A histidine stands on a helix among lysines and acidic residues, at the heart of the site this antibody is designed against. The target is a YetF domain-containing protein from Bacillota, possibly just one domain of it, and the binder is an Fv. All structures and effects here come from computation, with no experiment behind them.

Target sequence: MNIPTSTFTYLPSEIISDGKIVKKNLIELNLTEKWVHDELKKHGIQTMQEVFYAEIQKDGSLFINK

Starting Fv: VH: EVQLVESGGGLIQPGGSLRLSCAASGLDLDDNYMHWVRQAPGKGLEWVSVLDGDGETYYADSVKGRFTISRNNSKNTLYLQMNSLRAEDTAIYYCAREFDFRLDSWGQGTLVTVSS VL: DIQMTQSPSSVSASVGDRVTITCRASQGIKKFLAWYQQKPGKAPQLLIYAASNLESGVPPRFSGSGSGTDFTLTITSLQPEDFASYYCQQEYDSDDLTFGGGTKVEIK

This is the structural model for those sequences.
């Protein structure tokens, strides 16, 4: 799934806060919980609770801070 | 404390329909993946269906097109509508909560027997 | 779907024995594997998640290991309450979970 760059180039969007998905931001970005779970698994994240913070970068990639 | 209580099982003839309920307490259904898992008498566990936090549904091939998972958030209750039942659907049906990539809470199960 | 092959299908053991159960995935699942214990007439209970993490309240005689396709559950000193059936389950594909066929641990 690709995020349109023209709209979000300057605003990273928080996706996970303290191990919990920020559903409002997912909806605004037209992303799903399934996509988030799949991206976490690709990054080798074994539990949601180990994620302190995650955000969508302006290039559409997921930044994860454990 | 999370508690899950299934109900609605019983004896039904092939081709019939039943709706199972899973009353939940100690969790919000829309914050969790909710699963149905079944176990035929003397057999192992078989995954049946999931309803995810986005409201998307997925099914095992063996039940696809016949079973429908759903929820009522105001009653905090998960459902499994089972249509066109077959003898091989005979099983104890469990609801289970997926928390953080694992099925950490299970109900006690409800028995469905499909027999002539 | 991801098939889980569990062995042995049963084992006879005595109190105090070390019991090892294995589980193999048909494709790589990293560490997204859980183990469940089921006593007769009861619902399954989670023992281990993420291949090696003990669920709260699980005695330390249980341990899990493995990554990729090959996984092991070990009970280091079998107790009377451990005679049960055990199942592995992959969580790599949350939309199509699959369980191993089960291992029944019986008293010798």
């Amino acid at each position: 799934m690709n995020i349109p760059t023209s709209t979000f180039t300057y605003l990273p969007s928080e996706i996970i806060s303290d191990g919990k998905i920020v559903k409002k931001n997912l909806i605004e970005l037209n992303l799903t919980e399934k996509w988030v779970h799949d991206e976490l698994k690709k990054h080798g994240i074994q539990t949601m609770q180990e994620v302190f913070y995650a955000e969508i970068q302006k290039d559409g990639s997921l930044f994860i801070n454990k | 404390e999370v508690q899950l209580v299934e109900s609605g099982g019983g004896l039904i003839q092939p081709g019939g329909s039943l709706r199972l309920s899973c009353a939940a307490s100690g969790l919000d259904l829309d914050d969790n993946y909710m699963h149905w898992v079944r176990q035929a008498p003397g057999k192992g566990l078989e995954w049946v269906s999931v309803l995810d936090g986005d409201g998307e549904t997925y099914y095992a091939d063996s039940v696809k097109g016949r079973f429908t998972i759903s929820r009522n958030n105001s009653k905090n209750t998960l459902y499994l509508q089972m249509n066109s039942l077959r003898a091989e659907d005979t099983a104890i049906y469990y609801c289970a909560r997926e928390f953080d990539f694992r099925l950490d809470s299970w109900g006690q199960g409800t028995l469905v027997t499909v027999s002539s | 779907d991801i098939q889980m092959t569990q062995s042995p299908s049963s084992v006879s053991a005595s109190v105090g024995d070390r019991v090892t159960i294995t589980c193999r995935a048909s494709q790589g699942i990293k560490k997204f594997l859980a183990w469940y214990q089921q006593k007769p007439g009861k619902a399954p209970q989670l023992l281990i998640y993420a291949a090696s993490n003990l669920e709260s309240g699980v005695p330390p005689r249980f341990s899990g290991s493995g990554s990729g396709t090959d996984f092991t559950l070990t009970i280091t000193s079998l107790q009377p309450e451990d005679f049960a059936s055990y199942y592995c389950q992959q969580e790599y594909d949350s939309d199509d979970l699959t369980f191993g066929g089960g291992t029944k641990v019986e008293i010798k």

The prefixes H: and L: mark the heavy and light chains, and unprefixed residues belong to the target. Numbering is sequential along each chain. That histidine is H37, on a helix with E33, K34, D38 and K41, and a loop through I45, Q46 and T47 follows. Each candidate is built on the best design so far, the current lead, and compared with it.

What happens with H:Y33->D and L:F32->N? In CDR-H1, H:Y33 packs against H37 and hydrogen-bonds to it. In CDR-L1, L:F32 rests on K41, I45 and Q46.

Prediction: The modelled interaction gets much weaker, and no reliable binding mode emerges. Small polar groups probably cannot cover the surface the rings did, though either substitution could be responsible.

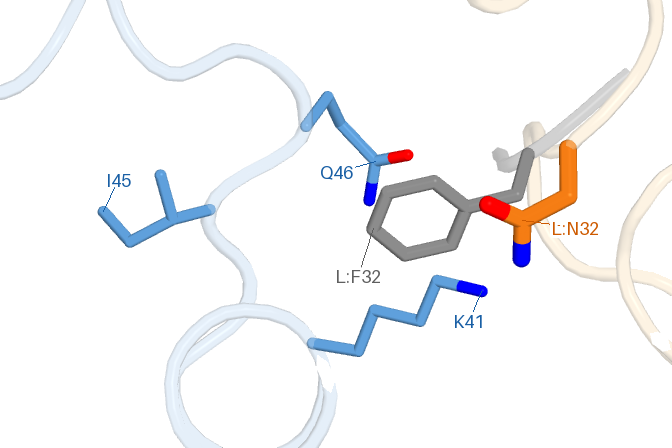
L:F32->N beside K41, I45 and Q46, with the old side chain in gray, the new one in orange and target residues in blue. Only one of the repeated predictions is pictured each time, with dashes for its possible hydrogen bonds; only those that persist from model to model count as bonds in the text.

How does H:D52->W fare? This CDR-H2 aspartate has no consistent contact with the target.

Prediction: Affinity is expected to increase, and this becomes the current lead. The tryptophan lies against E33, K34 and H37, while H:Y33 gains a hydrogen bond to E33 and L:S94 one to D38. A broad ring likely fills unused space along the helix, and removing a negative charge near E33 may also help.

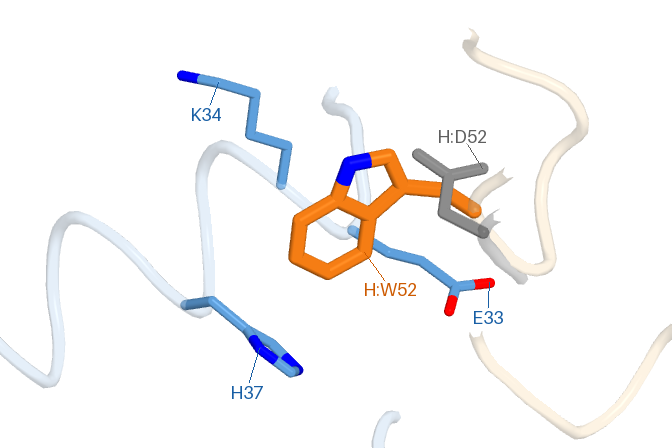
H:D52->W with E33, K34 and H37.

What about H:D54->E, H:D100->E, L:N53->G and L:Y92->T together? H:D54 bonds to the backbone of E33, despite their like charges. H:D100, in CDR-H3, contacts T47 and bonds to the M48 backbone. L:N53 grazes Q46, and L:Y92 leans on K41.

Prediction: The set is predicted to destabilize the complex severely, leaving its arrangement uncertain. Lengthening the aspartates may misplace their backbone hydrogen bonds, but their effect cannot be separated from the light-chain changes.

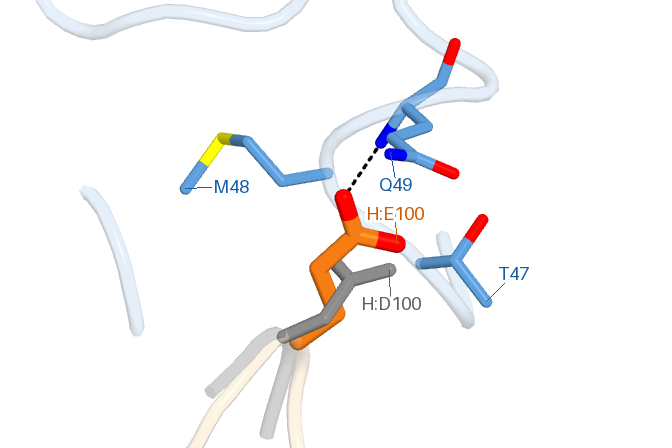
H:D100->E near T47, M48 and Q49.

What follows from H:Y33->I, H:G53->P, H:F101->Y and L:N53->L? H:Y33 bonds to E33 and H37, while H:G53 and L:N53 only brush E33 and Q46, respectively. H:F101, in CDR-H3, nestles among H37, L40, K41, Q46 and T47.

Prediction: Predicted affinity is about the same, so the lead stays. The isoleucine hardly reaches H37 and the leucine makes no lasting contact. However, the proline packs against E33, and H:Y101 keeps most of the old ring's contacts while bonding to the H37 backbone. Gains and losses may cancel.

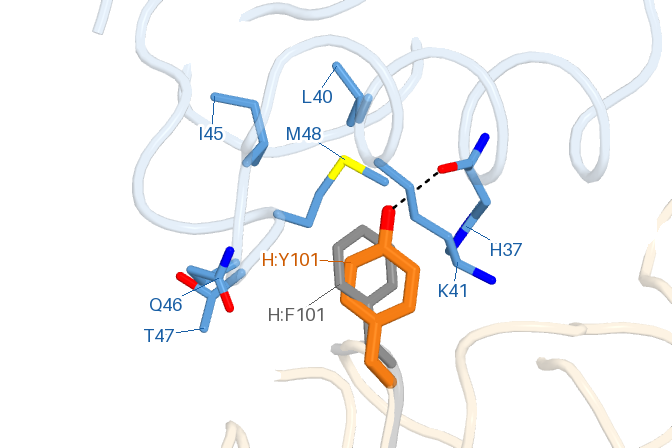
H:F101->Y among H37, L40, K41 and I45 through M48.

Does H:F99->K make a difference? This CDR-H3 phenylalanine only skims Q49.

Prediction: The modelled interaction is essentially unchanged, and the lead is kept. The lysine finds no regular partner, suggesting that this position contributes little here.

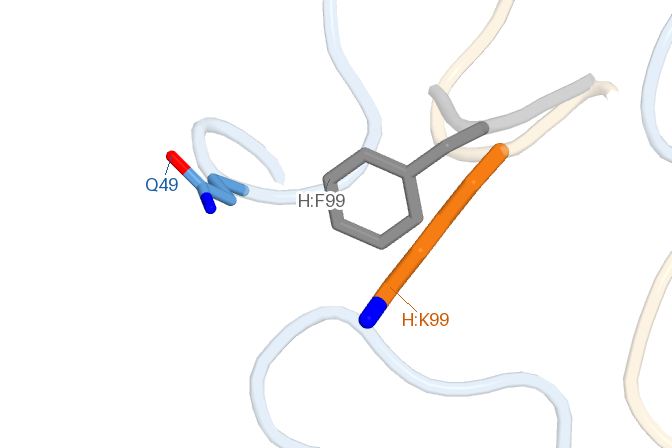
H:F99->K beside Q49.

How do H:D31->I, H:W52->Y, L:Y92->S and L:D95->E combine? H:D31 forms a salt bridge with K23, and H:W52 spans E33, K34 and H37. In CDR-L3, L:Y92 contacts K41 and L:D95 pairs with K34.

Prediction: They are expected to reduce affinity and are dropped. The glutamate preserves the K34 salt bridge, but the isoleucine cannot pair with K23, the tyrosine misses H37 and the serine scarcely meets K41. Any of these losses could contribute.

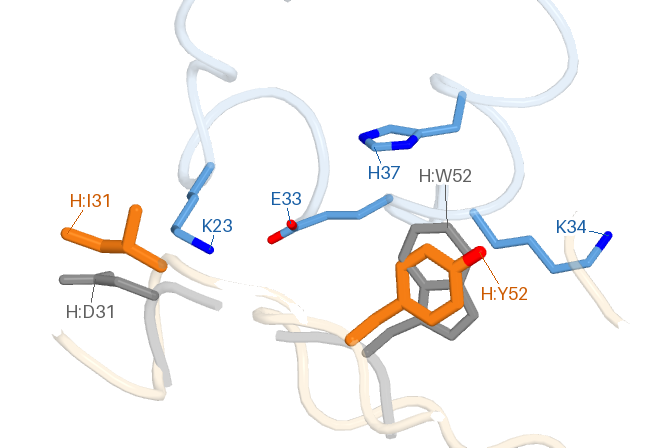
H:W52->Y and H:D31->I with K23, E33, K34 and H37.

What is the effect of L:F32->V with L:S94->N? L:F32 covers K41, I45 and Q46, while L:S94, in CDR-L3, hydrogen-bonds to D38 and K41.

Prediction: Predicted affinity decreases sharply. The valine retains only K41, whereas the asparagine keeps the serine's bonding partners and adds K34. The contacts do not readily explain so large a drop, although a short, branched valine may cover K41 poorly.

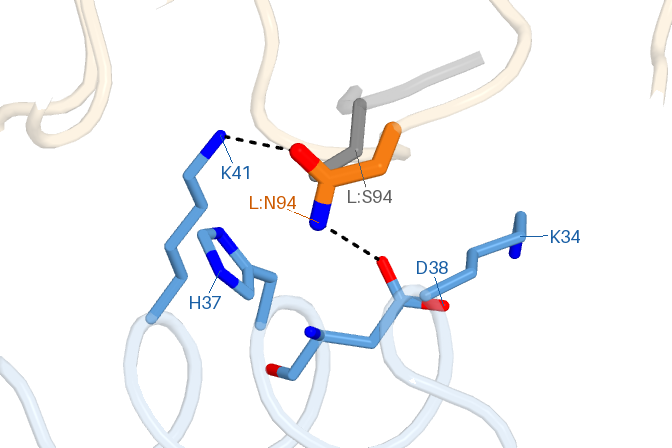
L:S94->N with K34, H37, D38 and K41.

Where do H:Y58->R and H:D100->L take the design? H:Y58, in CDR-H2, lies against K34. H:D100 sits on T47 and M48, bonding to the latter's backbone.

Prediction: The pair is predicted to destabilize the complex greatly, and the Fv cannot be placed with confidence. Arginine would bring positive charge toward K34, and a leucine side chain cannot hydrogen-bond. Both are plausible causes.

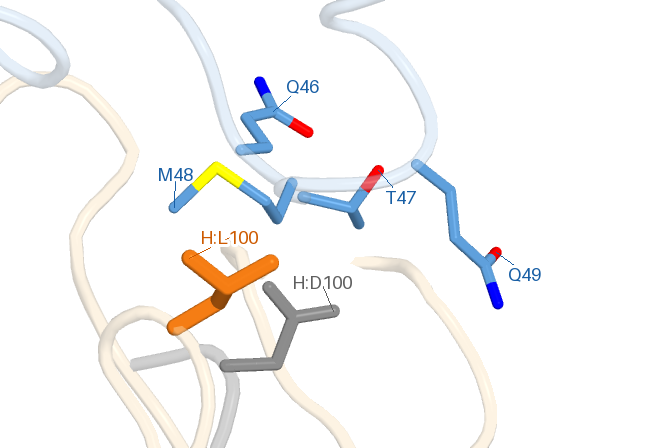
H:D100->L near Q46, T47, M48 and Q49.

What comes of H:W52->Y, H:D100->Q, H:F101->L and L:F32->R? H:W52 covers E33, K34 and H37, and H:D100 holds the M48 backbone. H:F101 sits between helix and loop, while L:F32 meets K41, I45 and Q46.

Prediction: The modelled interaction gets weaker, so the lead stands. The glutamine bonds to the backbones of M48 and Q49, and the arginine to that of I45. But the tyrosine again misses H37, and the leucine loses L40, K41 and Q46 while picking up I45 and M48. Poorer aromatic packing is a possible explanation.

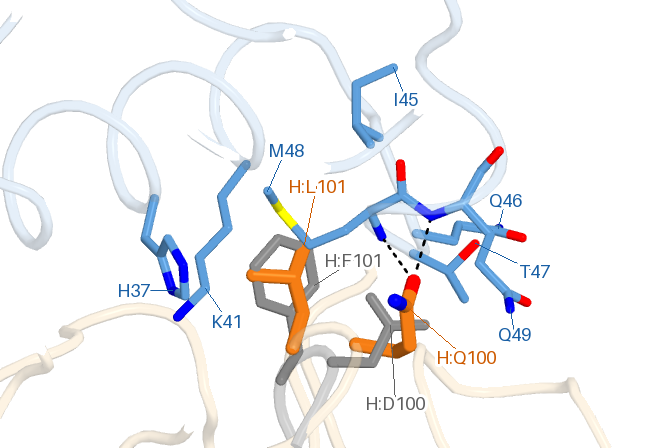
H:F101->L and H:D100->Q with H37, K41 and I45 through Q49.

How does the complex respond to H:Y58->Q and L:Y49->F? H:Y58 contacts K34, and the framework residue L:Y49 lies just within reach of T47.

Prediction: These substitutions are predicted to stabilize the complex, and both pass into a new lead. Each replacement keeps much the same contact, while packing against K34 shifts from L:D95 to L:S94. Such small differences leave the reason for the gain unclear.

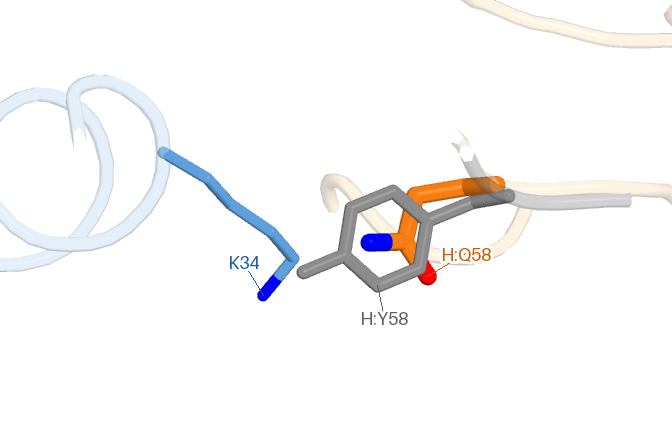
H:Y58->Q beside K34.

What does H:E98->R do? This CDR-H3 glutamate makes only glancing contact with H37.

Prediction: Predicted affinity decreases, and the glutamate stays. The arginine brings its positive charge close to K41, and H:F101 loses contact with L40 and T47. Repulsion probably disturbs the neighboring packing.

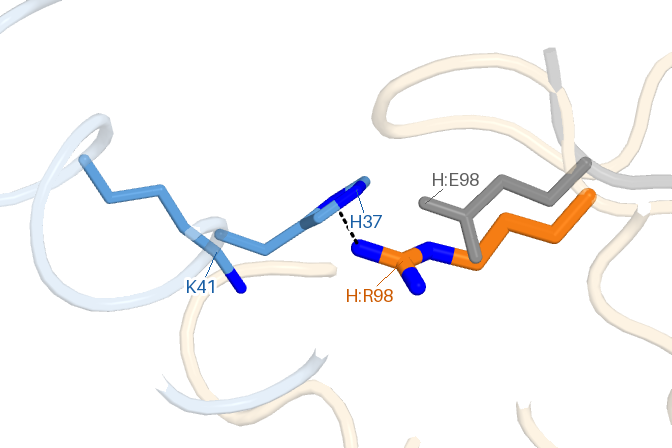
H:E98->R with H37 and K41.

And H:L29->D, L:K30->D, L:K31->T and L:E91->D? H:L29, in CDR-H1, has no steady partner on the target. In CDR-L1, L:K30 bonds to the backbones of K41 and K42, and L:K31 rests on Q46. L:E91, in CDR-L3, bonds to K41 through its own backbone.

Prediction: The combination is expected to enhance affinity and takes over as the current lead. L:T31 hydrogen-bonds to Q46 and L:D91 keeps the bond to K41, while L:D30 gives up the lysine's bonds. H:D29 stays clear of the target, but its neighbors engage anew, H:D30 with K20 and H:D31 with I21. A more negative binder may suit this lysine-rich surface, though no single substitution can be credited.

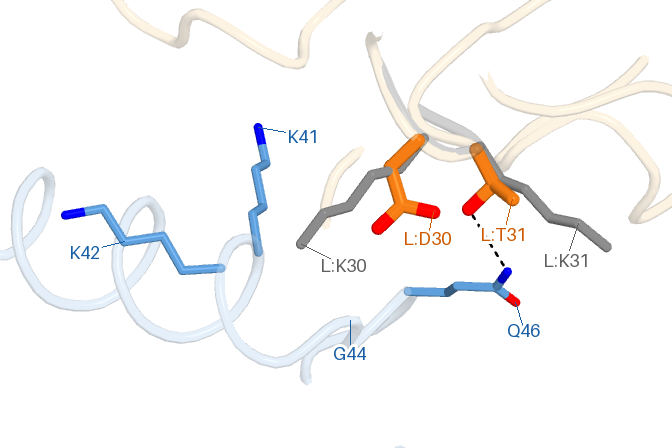
L:K30->D and L:K31->T near K41, K42, G44 and Q46.

What results from H:Y33->K, H:F99->M, H:F101->N and L:S94->A? H:Y33 bonds to E33 and H37, and H:F99 now rests on Q49. H:F101 touches H37, L40, K41 and the stretch from I45 to M48, while L:S94 bonds to D38.

Prediction: The modelled interaction becomes far weaker. The lysine and methionine drift out of contact, the alanine loses D38, and the asparagine offers only a bond to the Q46 backbone. Emptying the space H:F101 fills is a likely contributor.

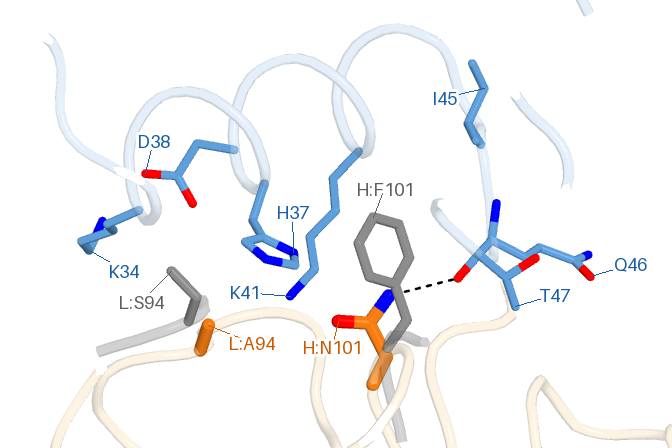
H:F101->N and L:S94->A with K34, H37, D38, K41, I45, Q46 and T47.

Do H:R102->K and L:F32->K matter? H:R102, in CDR-H3, brushes T47, and L:F32 lies against K41 and I45.

Prediction: Expected affinity holds about level, and the lead is retained. H:K102 makes no consistent contact, and L:K32 packs only against K41. Its long hydrocarbon stem may stand in for the ring, which appears dispensable in this design.

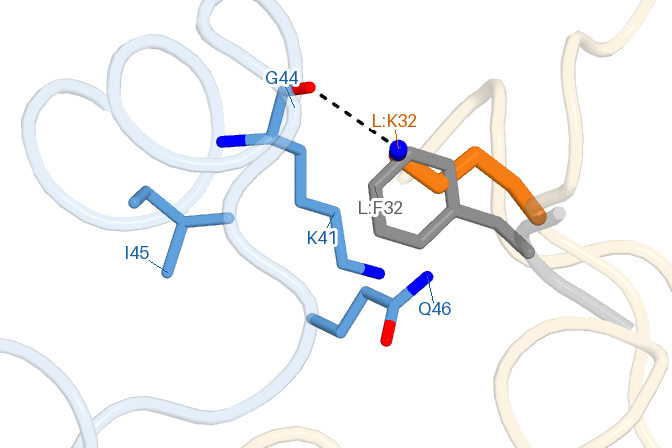
L:F32->K with K41, G44, I45 and Q46.

How do H:D100->T, L:A50->H, L:D91->W and L:S94->K play out? H:D100 bonds to the backbones of M48 and Q49, and L:A50, in CDR-L2, sits against Q46. L:D91 bonds to K41, and L:S94 to D38.

Prediction: Predicted affinity falls steeply, with no trustworthy model of the complex. Larger light-chain residues may crowd the interface and add positive charge near its lysines, while threonine may fall short of the backbone. The individual effects are unresolved.

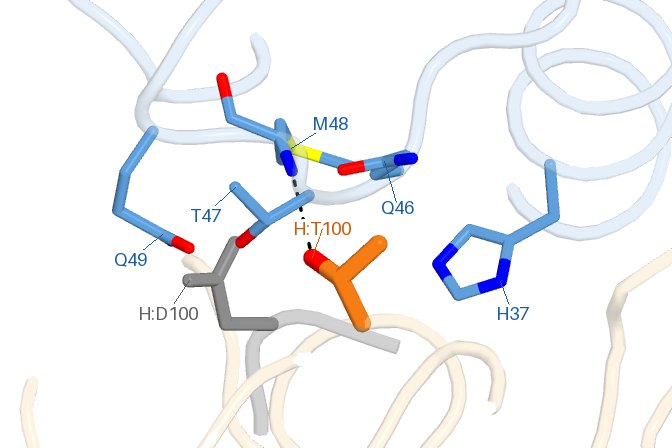
H:D100->T with H37 and Q46 through Q49.

What about L:D95->E alone? The aspartate packs against K34 and forms a salt bridge with it.

Prediction: The modelled interaction neither strengthens nor weakens appreciably, so the aspartate remains. Glutamate makes the same contacts, probably because the flexible lysine accommodates either length.

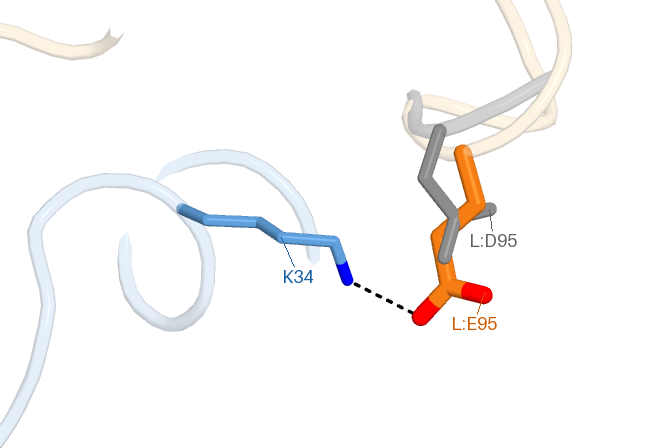
L:D95->E beside K34.

The best design overall carries H:L29->D, H:D52->W, H:Y58->Q, L:K30->D, L:K31->T, L:Y49->F and L:E91->D. Its interface is modelled with confidence, and its predicted affinity is far higher than at the start.

Final Fv: VH: EVQLVESGGGLIQPGGSLRLSCAASGLDDDDNYMHWVRQAPGKGLEWVSVLWGDGETQYADSVKGRFTISRNNSKNTLYLQMNSLRAEDTAIYYCAREFDFRLDSWGQGTLVTVSS VL: DIQMTQSPSSVSASVGDRVTITCRASQGIDTFLAWYQQKPGKAPQLLIFAASNLESGVPPRFSGSGSGTDFTLTITSLQPEDFASYYCQQDYDSDDLTFGGGTKVEIK

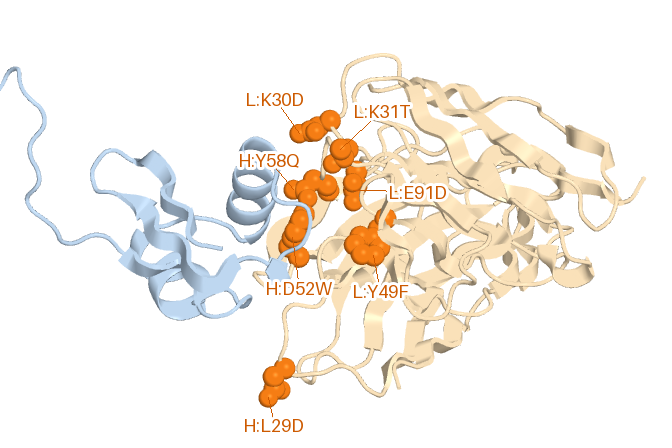
The final complex, with the target in pale blue, the binder in pale orange and side chains that differ from the start as orange spheres.

The predictions favor large aromatic side chains on either side of H37. Tryptophan at H:52, covering E33, K34 and H37, is the only gain traced to a single substitution. Phenylalanine at H:101 fills the space between helix and loop, and tyrosine appears tolerable there. H:33 seems to suit an uncharged, bulky residue.

Around that core, the models favor acids facing the target's lysines: H:D30 for K20, H:D31 for K23, and either acid at L:95 for K34. Hydrogen bonds complete the interface, from H:D100 to the M48 and Q49 backbones, L:T31 to Q46 and L:S94 to D38.

The clearest thing to avoid is arginine at H:98, next to K41. Replacing H:D100 or L:S94, shrinking H:W52, H:F101 or L:F32 to shorter side chains, and putting a charge at H:33 also accompany lower predicted affinity, though always alongside other substitutions.